Mutations in an antibody Fv modelled against a Cryobacterium ANTAR domain-containing protein

Target sequence: MCGACGATVYPDPVMGNEHTLRNRILVAQTVSAVYAGLPGAPRISALAAGWSVTSATGSISLCQTVADIWRALPVGSASVLQQALEMRALAEEPSGLSVRVVALGLDLTRQRLLAGTPR

Starting Fv sequence: VH: QVQLVQSGGEVKKPGASVKVSCKASGYTFTNFATSWVRQAPGQGLEWMGWIYPKDGDTNYEQKFQGRVTMTTDTSTGTAYMELRSLTSDDTAVYYCARAKRYSEDSYYYIGMHVWGQGTTVTVSS VL: DIQLTQSPDSLAVSLGERATINCKSSQSVYNEGLNKFTLAWYQQKPGQPPKLLIYWAKFPKSGVPDRFSGSGSGTDFTLTISSLQAEDVAVYYCQQVYQEPFTFGGGTKVDIK

Here is the predicted structure of the unmutated complex.
Amino acid sequence: MCGACGATVYPDPVMGNEHTLRNRILVAQTVSAVYAGLPGAPRISALAAGWSVTSATGSISLCQTVADIWRALPVGSASVLQQALEMRALAEEPSGLSVRVVALGLDLTRQRLLAGTPR
Amino acid sequence: QVQLVQSGGEVKKPGASVKVSCKASGYTFTNFATSWVRQAPGQGLEWMGWIYPKDGDTNYEQKFQGRVTMTTDTSTGTAYMELRSLTSDDTAVYYCARAKRYSEDSYYYIGMHVWGQGTTVTVSS
Amino acid sequence: DIQLTQSPDSLAVSLGERATINCKSSQSVYNEGLNKFTLAWYQQKPGQPPKLLIYWAKFPKSGVPDRFSGSGSGTDFTLTISSLQAEDVAVYYCQQVYQEPFTFGGGTKVDIK
Repeated sequence: MCGACGATVYPDPVMGNEHTLRNRILVAQTVSAVYAGLPGAPRISALAAGWSVTSATGSISLCQTVADIWRALPVGSASVLQQALEMRALAEEPSGLSVRVVALGLDLTRQRLLAGTPR
Repeated sequence: QVQLVQSGGEVKKPGASVKVSCKASGYTFTNFATSWVRQAPGQGLEWMGWIYPKDGDTNYEQKFQGRVTMTTDTSTGTAYMELRSLTSDDTAVYYCARAKRYSEDSYYYIGMHVWGQGTTVTVSS
Repeated sequence: DIQLTQSPDSLAVSLGERATINCKSSQSVYNEGLNKFTLAWYQQKPGQPPKLLIYWAKFPKSGVPDRFSGSGSGTDFTLTISSLQAEDVAVYYCQQVYQEPFTFGGGTKVDIK
């Protein structure tokens, strides 16, 4: 990492130090499973350095972090999405990475709900 | 439908043992810990321990160490809790509950989200 | 062992008013990997098993009415019922699921005033 170049490399807190293709595939699979029973399910593909998210309408977002993936996806009904995230968190064989992906998804979904419900 | 159904209430004399069963359905039994919690009349909840059916691993609260044995029968999806050398202080409702043990860090993921109906154990002379 | 201290032991609240229940842990229950406090809240009505209301300190379980909320940081946690209903008369427990033994708080009985 070069501080003098004016660029900062931000590690993805969810991925940690192991941003491998296998782990990127696991992330894509985890997010896809959350949306599998929901209308307009996106397509999430692992790339060499991140992910692509293709919406149901064909729009493509390039994502460098797991947070970017969640931000590219629709919330729809917040209660329905929260239930899907909870079901995935309790999936019978989740990996530690999958757990962190879902936990971030719950965090961001909750933040969106609070921002939409002023005092 | 995820469900835990416990055996019926029991009356025991001091010094006896009791074995409570907890029949699981609606999920892959070996992928979740079964935890046991008791509640004496008018008192709070007391965590007793858990068993993980995949490998038979257990963890008992120190108060019960040496008096409790938790087991499973994976062919029937049933967890058991046996408490020995009963005294009147063991009069309580005994609950089983499903919890997700996160295998990498040995902690519960979300807590105890499915509970059995409870089994009343009364210890009296 | 992590001790959880709930306060008050009981409270009476008028229908439609706010009920506030506190839980204080003797040490941190913060899971760094999840970026969450692994503290749960349960409701228990007479003759029934406990029911999970809140997980990770502030996430209501799906299906829990919107009047229930959890908050807190560090070692101080709060369950709030924003507008108490008759069906909310119960005993409420916090539990830490951070490290074994997974201890409960002593409980808080909520009644209608």

The site comprised a helix carrying Gln82 to Leu90, a loop from Ala91 to Ser95, and a second helix carrying Gly96 to Arg110. Binder residues are marked HC (heavy chain) or LC (light chain) and numbered sequentially along each chain; unmarked residues belong to the target. All structures and effects reported here came from computational prediction, not measurement. Each mutant was built on, and compared with, the best design to that point, called the current lead.

The first mutant had arginine in place of LC Lys61, a CDR-L2 residue that only grazed Gln82 and Glu86. When introduced into this binder, the mutation was predicted to improve binding. Arginine formed a salt bridge with Glu86, while LC Tyr55 lost its hydrogen bond to that residue. The longer reach of the guanidinium group probably allowed the charges to pair. This mutant became the current lead.

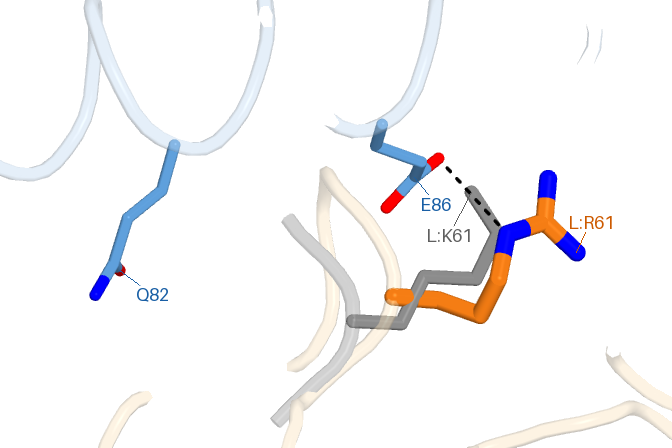
Arginine in place of LC Lys61 near Gln82 and Glu86, with the old side chain gray, the new one orange and target residues blue. These views use one predicted model apiece and draw its polar contacts as dashes; only those that persist from model to model count as bonds in the text.

Phenylalanine was tested in place of HC Ile110, which rested against Leu90 from CDR-H3. With this mutation, predicted binding held steady. The ring contacted Glu86, Ala89 and Leu90, and LC Tyr55 regained its hydrogen bond, but the LC Arg61 salt bridge disappeared. Gains and losses may have cancelled, and isoleucine was retained.

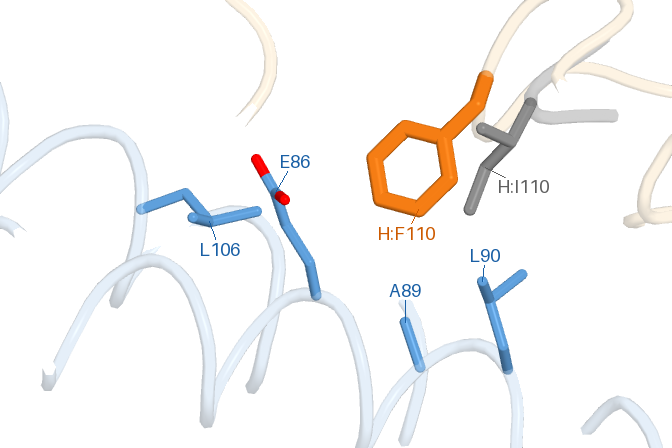
Phenylalanine in place of HC Ile110, with Glu86, Ala89, Leu90 and Leu106.

The next mutant combined tyrosine in place of HC Phe32, which lay against Glu92, with valine in place of LC Trp56, which covered Ala103 and Leu106. Carrying both, the modelled complex appeared far less stable than the current lead, and no reliable binding arrangement emerged. Valine would plausibly leave that hydrophobic patch uncovered, but the two effects could not be separated.

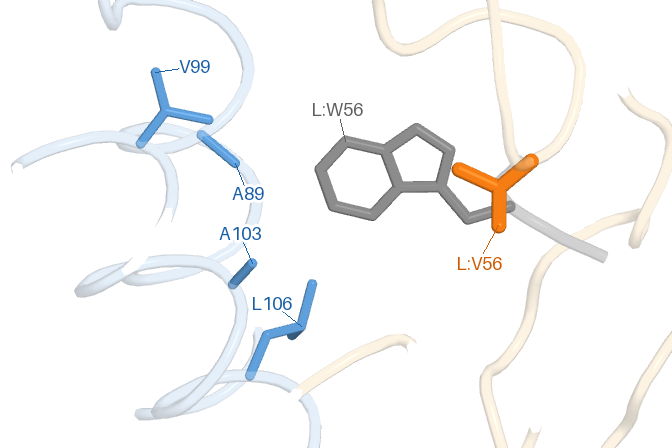
Valine in place of LC Trp56, with Ala89, Val99, Ala103 and Leu106.

Tyrosine was introduced in place of LC Lys36, a CDR-L1 residue that formed a salt bridge with Asp107, touched Ala103 and hydrogen-bonded to its backbone. With tyrosine included, the binder was predicted to underperform the current lead. Tyrosine hydrogen-bonded to both partners, but the salt bridge was gone and the Fv shifted, breaking the bond from HC Lys100 to the Ala91 backbone. The rigid ring may have been hard to accommodate.

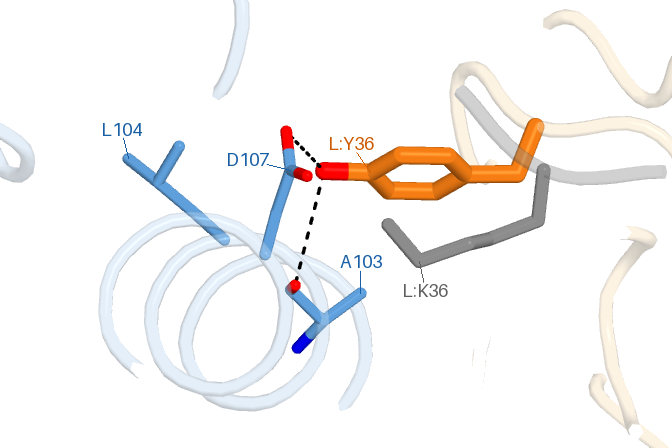
Tyrosine in place of LC Lys36, with Ala103, Leu104 and Asp107.

Serine was tested in place of HC Asn31, which touched Glu92 from CDR-H1. The mutation was predicted to improve binding. Serine made the same contact and nothing else changed, so the contacts did not explain the gain. The mutation was carried forward.

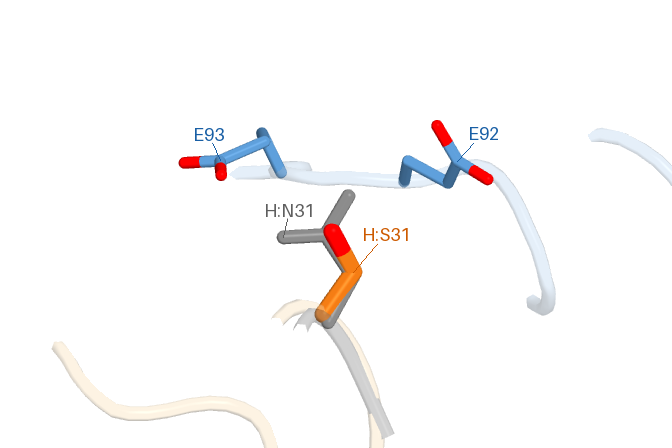
Serine in place of HC Asn31, with Glu92 and Glu93.

Isoleucine in place of HC Glu104 was paired with phenylalanine in place of LC Leu34. The glutamate, in CDR-H3, had touched Ser95 and hydrogen-bonded to the Gly96 backbone; the leucine, in CDR-L1, had lain against Val99 and Arg100. With this pair, predicted binding weakened sharply, and the Fv could not be placed with confidence. The loss of a polar group, crowding by the ring, or both may have been responsible.

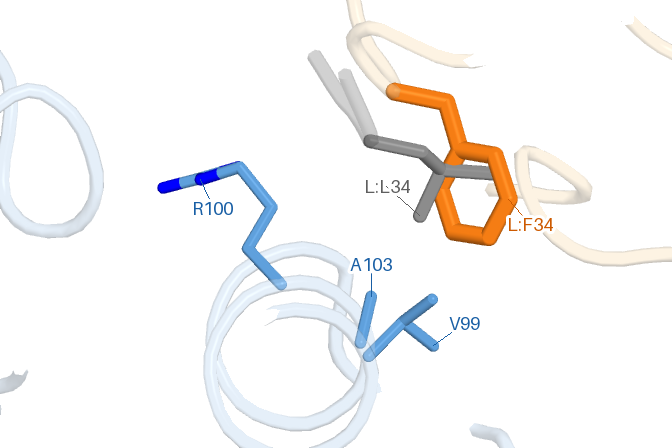
Phenylalanine in place of LC Leu34, with Val99, Arg100 and Ala103.

Two CDR-L2 mutations followed: leucine in place of LC Lys58, which lay against the like-charged Arg110, and tyrosine in place of LC Pro60, which skimmed Gln82 and Glu86. Carrying these, the modelled complex appeared much less stable than the current lead. Leucine still touched Arg110, and the tyrosine backbone hydrogen-bonded to Gln82, so the contacts offered little explanation. Removing proline may have loosened the loop, although that mutation was not tested alone.

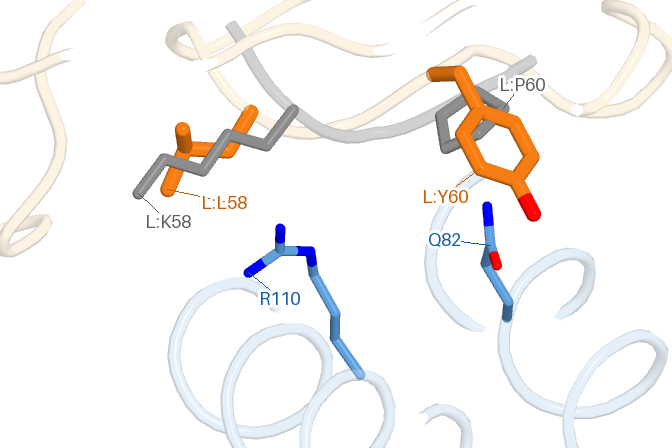
Leucine in place of LC Lys58 and tyrosine in place of LC Pro60, with Gln82 and Arg110.

Another mutant had isoleucine in place of LC Leu34, the neighbor of Val99 and Arg100, and phenylalanine in place of LC Arg61, the salt-bridge partner of Glu86. It was predicted to fall far short of the current lead. Isoleucine kept the leucine contacts and added Ala103, whereas phenylalanine merely rested against Glu86. The Fv shifted, and HC Thr28 and HC Phe32 lost hold of Glu92. The missing charge pair was a plausible cause, though isoleucine could have contributed.

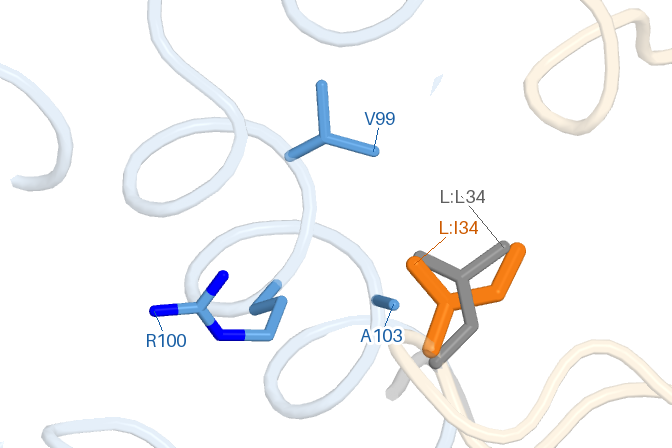
Isoleucine in place of LC Leu34, with Val99, Arg100 and Ala103.

Aspartate in place of HC Glu104, which met Ser95 and Gly96, was combined with glutamine in place of LC Lys36, which engaged Ala103 and Asp107. Introduced together, the mutations were predicted to improve binding. Aspartate kept the hydrogen bond to the Gly96 backbone, and glutamine hydrogen-bonded to Asp107. LC Lys58 took over the salt bridge to Asp107, which LC Phe59 now also touched. This rearrangement may have helped, but neither mutation could be credited alone. Both entered the current lead.

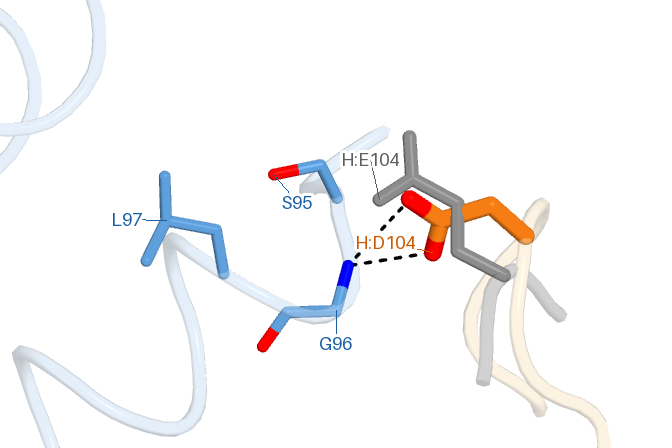
Aspartate in place of HC Glu104, with Ser95, Gly96 and Leu97.

Threonine was tested in place of LC Ser62, which touched Gln83 and hydrogen-bonded to Glu86 through both backbone and side chain. With threonine, computed binding was essentially unchanged. All these contacts persisted, as might be expected from a conserved hydroxyl group. Serine was retained.

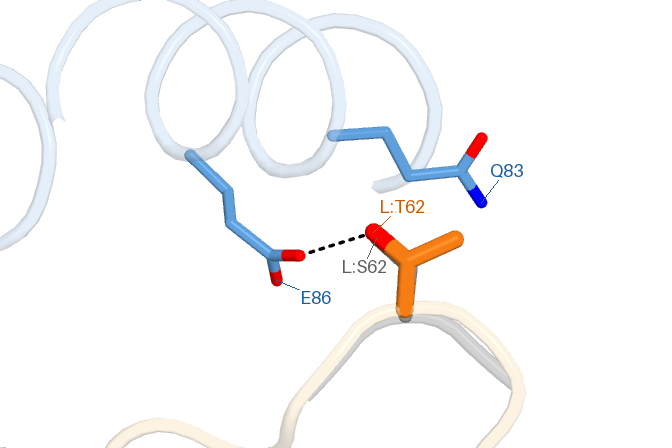
Threonine in place of LC Ser62, with Gln83 and Glu86.

Tyrosine was introduced in place of LC Lys58, which now paired with Asp107 while lying beside Arg110. Carrying this mutation, the modelled complex appeared less stable than the current lead. Tyrosine touched Arg110 but could not form the salt bridge. Attraction to Asp107 apparently outweighed any repulsion from Arg110.

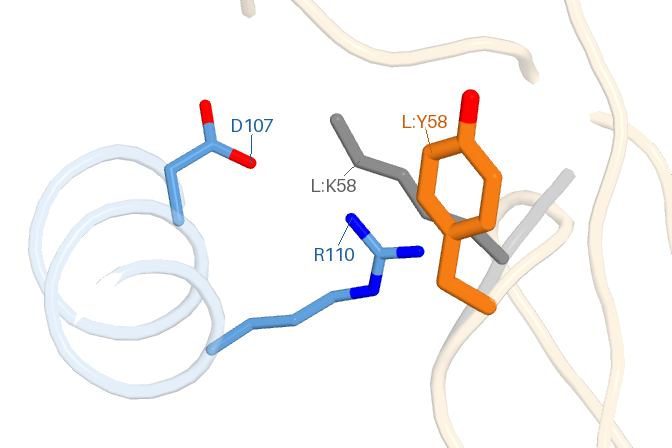
Tyrosine in place of LC Lys58, with Asp107 and Arg110.

The next mutant had isoleucine in place of LC Gln36, the hydrogen-bond partner of Asp107. With isoleucine included, the binder was expected to underperform the current lead. The new side chain only brushed Ala103, and heavy-chain contacts around Glu92 and Gly96 rearranged. Together with the earlier tyrosine result, this suggested that the position suited a flexible polar side chain able to reach Asp107.

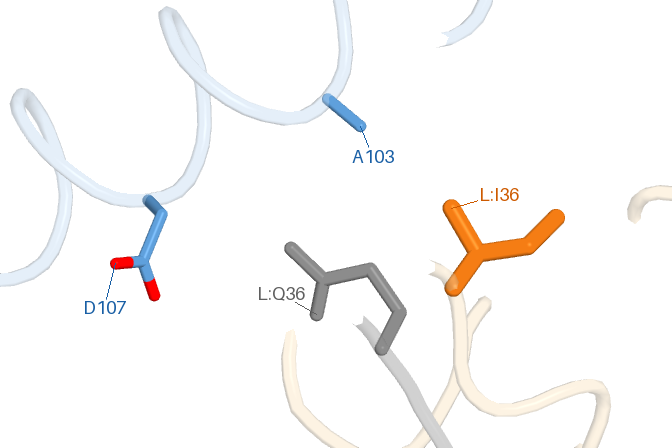
Isoleucine in place of LC Gln36, with Ala103 and Asp107.

Histidine was tested in place of LC Ser62, beside Gln83 and Glu86. The mutation had no clear effect on predicted binding and was not adopted. Histidine lost the side-chain hydrogen bond to Glu86, gained one to Gln83 and kept the backbone bond to Glu86. That backbone bond, shared by serine, threonine and histidine, may explain the tolerance here.

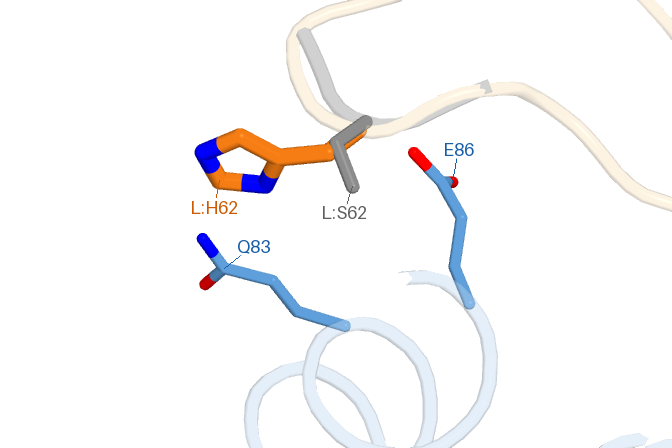
Histidine in place of LC Ser62, with Gln83 and Glu86.

Tyrosine in place of HC Phe32, next to Glu92, was paired with arginine in place of HC Ile110, which lay against Ala89 and Leu90. With these mutations, predicted binding weakened greatly. Both residues kept their contacts, and arginine added a hydrogen bond to the Ala89 backbone, but HC Lys100 lost Ala91 and Pro94. A charge may have been poorly suited to this nonpolar patch. However, both mutants containing HC Tyr32 fared very poorly, so the tyrosine also remained suspect.

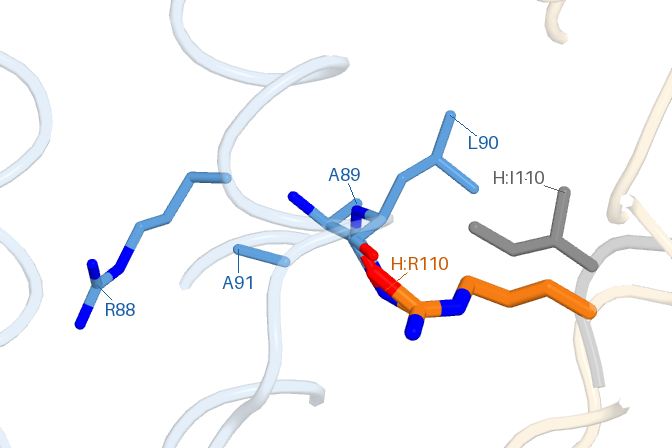
Arginine in place of HC Ile110, with Arg88, Ala89, Leu90 and Ala91.

Glutamine was introduced in place of HC Ser31, which touched Glu92. Carrying it, the modelled complex appeared about as stable as the current lead, and serine was kept. Glutamine made the same contact. Its tolerance argued against small size as the reason serine had outperformed asparagine.

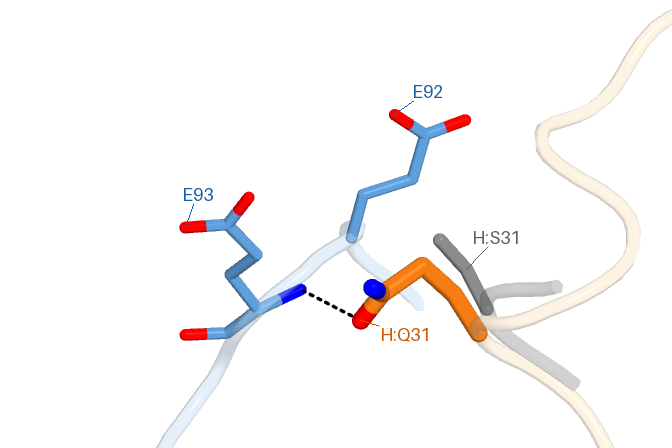
Glutamine in place of HC Ser31, with Glu92 and Glu93.

Phenylalanine was tested in place of HC Lys100, a CDR-H3 residue that hydrogen-bonded to the Ala91 backbone and touched Pro94. The mutant was predicted to bind less well than the current lead. The ring lay against Leu90 instead, and HC Tyr102 lost its contacts with Ala89, Pro94 and Val99. Lysine probably helped seat CDR-H3 on the target loop by donating a hydrogen bond that phenylalanine could not.

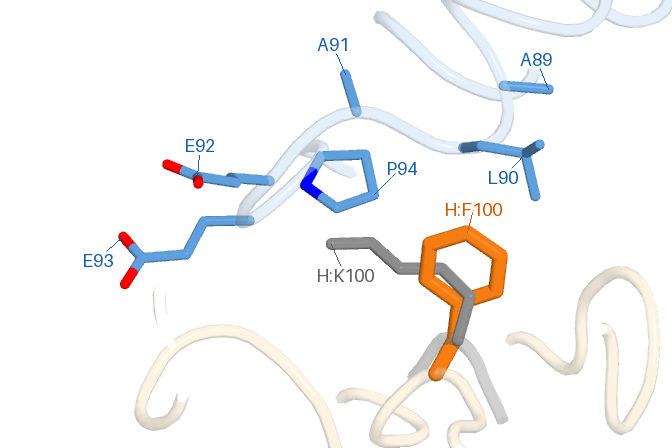
Phenylalanine in place of HC Lys100, with the target segment from Ala89 to Pro94.

Tryptophan in place of HC Tyr108, which touched Val99 from CDR-H3, was combined with asparagine in place of LC Arg61, which paired with Glu86. Together, the mutations were predicted to impair binding severely. Tryptophan kept Val99 and added Gly96, while asparagine made no lasting target contact. Loss of the salt bridge again offered a likely reason, although an effect of tryptophan could not be excluded.

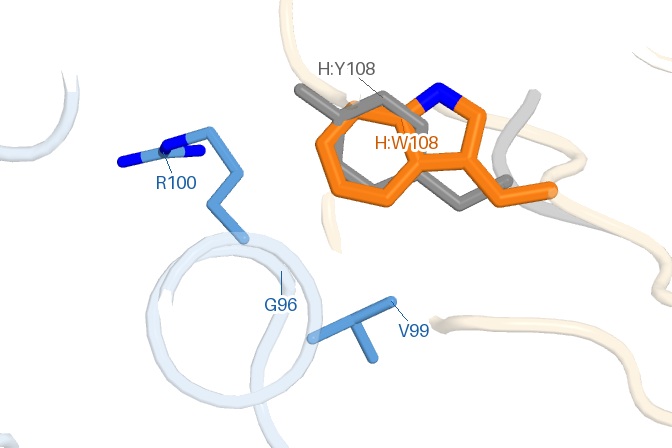
Tryptophan in place of HC Tyr108, with Gly96, Val99 and Arg100.

The best design overall carried serine in place of HC Asn31, aspartate in place of HC Glu104, glutamine in place of LC Lys36 and arginine in place of LC Lys61. Its interface was modelled with confidence, and its predicted binding far exceeded that of the starting Fv.

Final Fv sequence: VH: QVQLVQSGGEVKKPGASVKVSCKASGYTFTSFATSWVRQAPGQGLEWMGWIYPKDGDTNYEQKFQGRVTMTTDTSTGTAYMELRSLTSDDTAVYYCARAKRYSDDSYYYIGMHVWGQGTTVTVSS VL: DIQLTQSPDSLAVSLGERATINCKSSQSVYNEGLNQFTLAWYQQKPGQPPKLLIYWAKFPRSGVPDRFSGSGSGTDFTLTISSLQAEDVAVYYCQQVYQEPFTFGGGTKVDIK

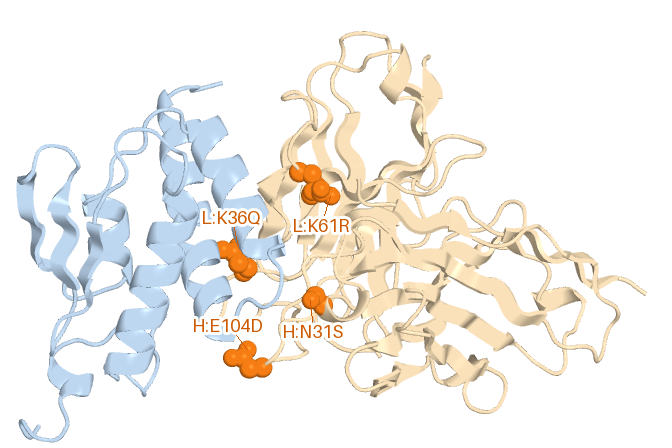
The final complex, with the target pale blue, the binder pale orange and side chains differing from the start shown as orange spheres.

Overall, the predictions favored positive charges facing the acidic residues of both helices: LC Arg61 at Glu86 and LC Lys58 at Asp107, with flexible, polar LC Gln36 alongside. At the target loop and the start of the second helix, they favored side chains that hydrogen-bonded to backbone, namely HC Lys100 at Ala91 and HC Asp104 at Gly96, while HC Thr28 held Glu92. Hydrophobic residues covered the nonpolar surface, with isoleucine or phenylalanine at HC 110 against Ala89 and Leu90, and LC Leu34 and LC Trp56 along the helix face bearing Val99, Ala103 and Leu106. Serine or glutamine suited HC 31, and LC 62 accepted serine, threonine or histidine.

The predictions disfavored aromatic residues at LC 36, LC 58 and HC 100, and isoleucine at LC 36, even where other contacts were gained. On the weaker evidence of paired mutations, they also argued against replacing HC Phe32, LC Leu34, LC Trp56 or LC Pro60, removing the charge at LC 61, or placing isoleucine at HC 104, tryptophan at HC 108 or arginine at HC 110.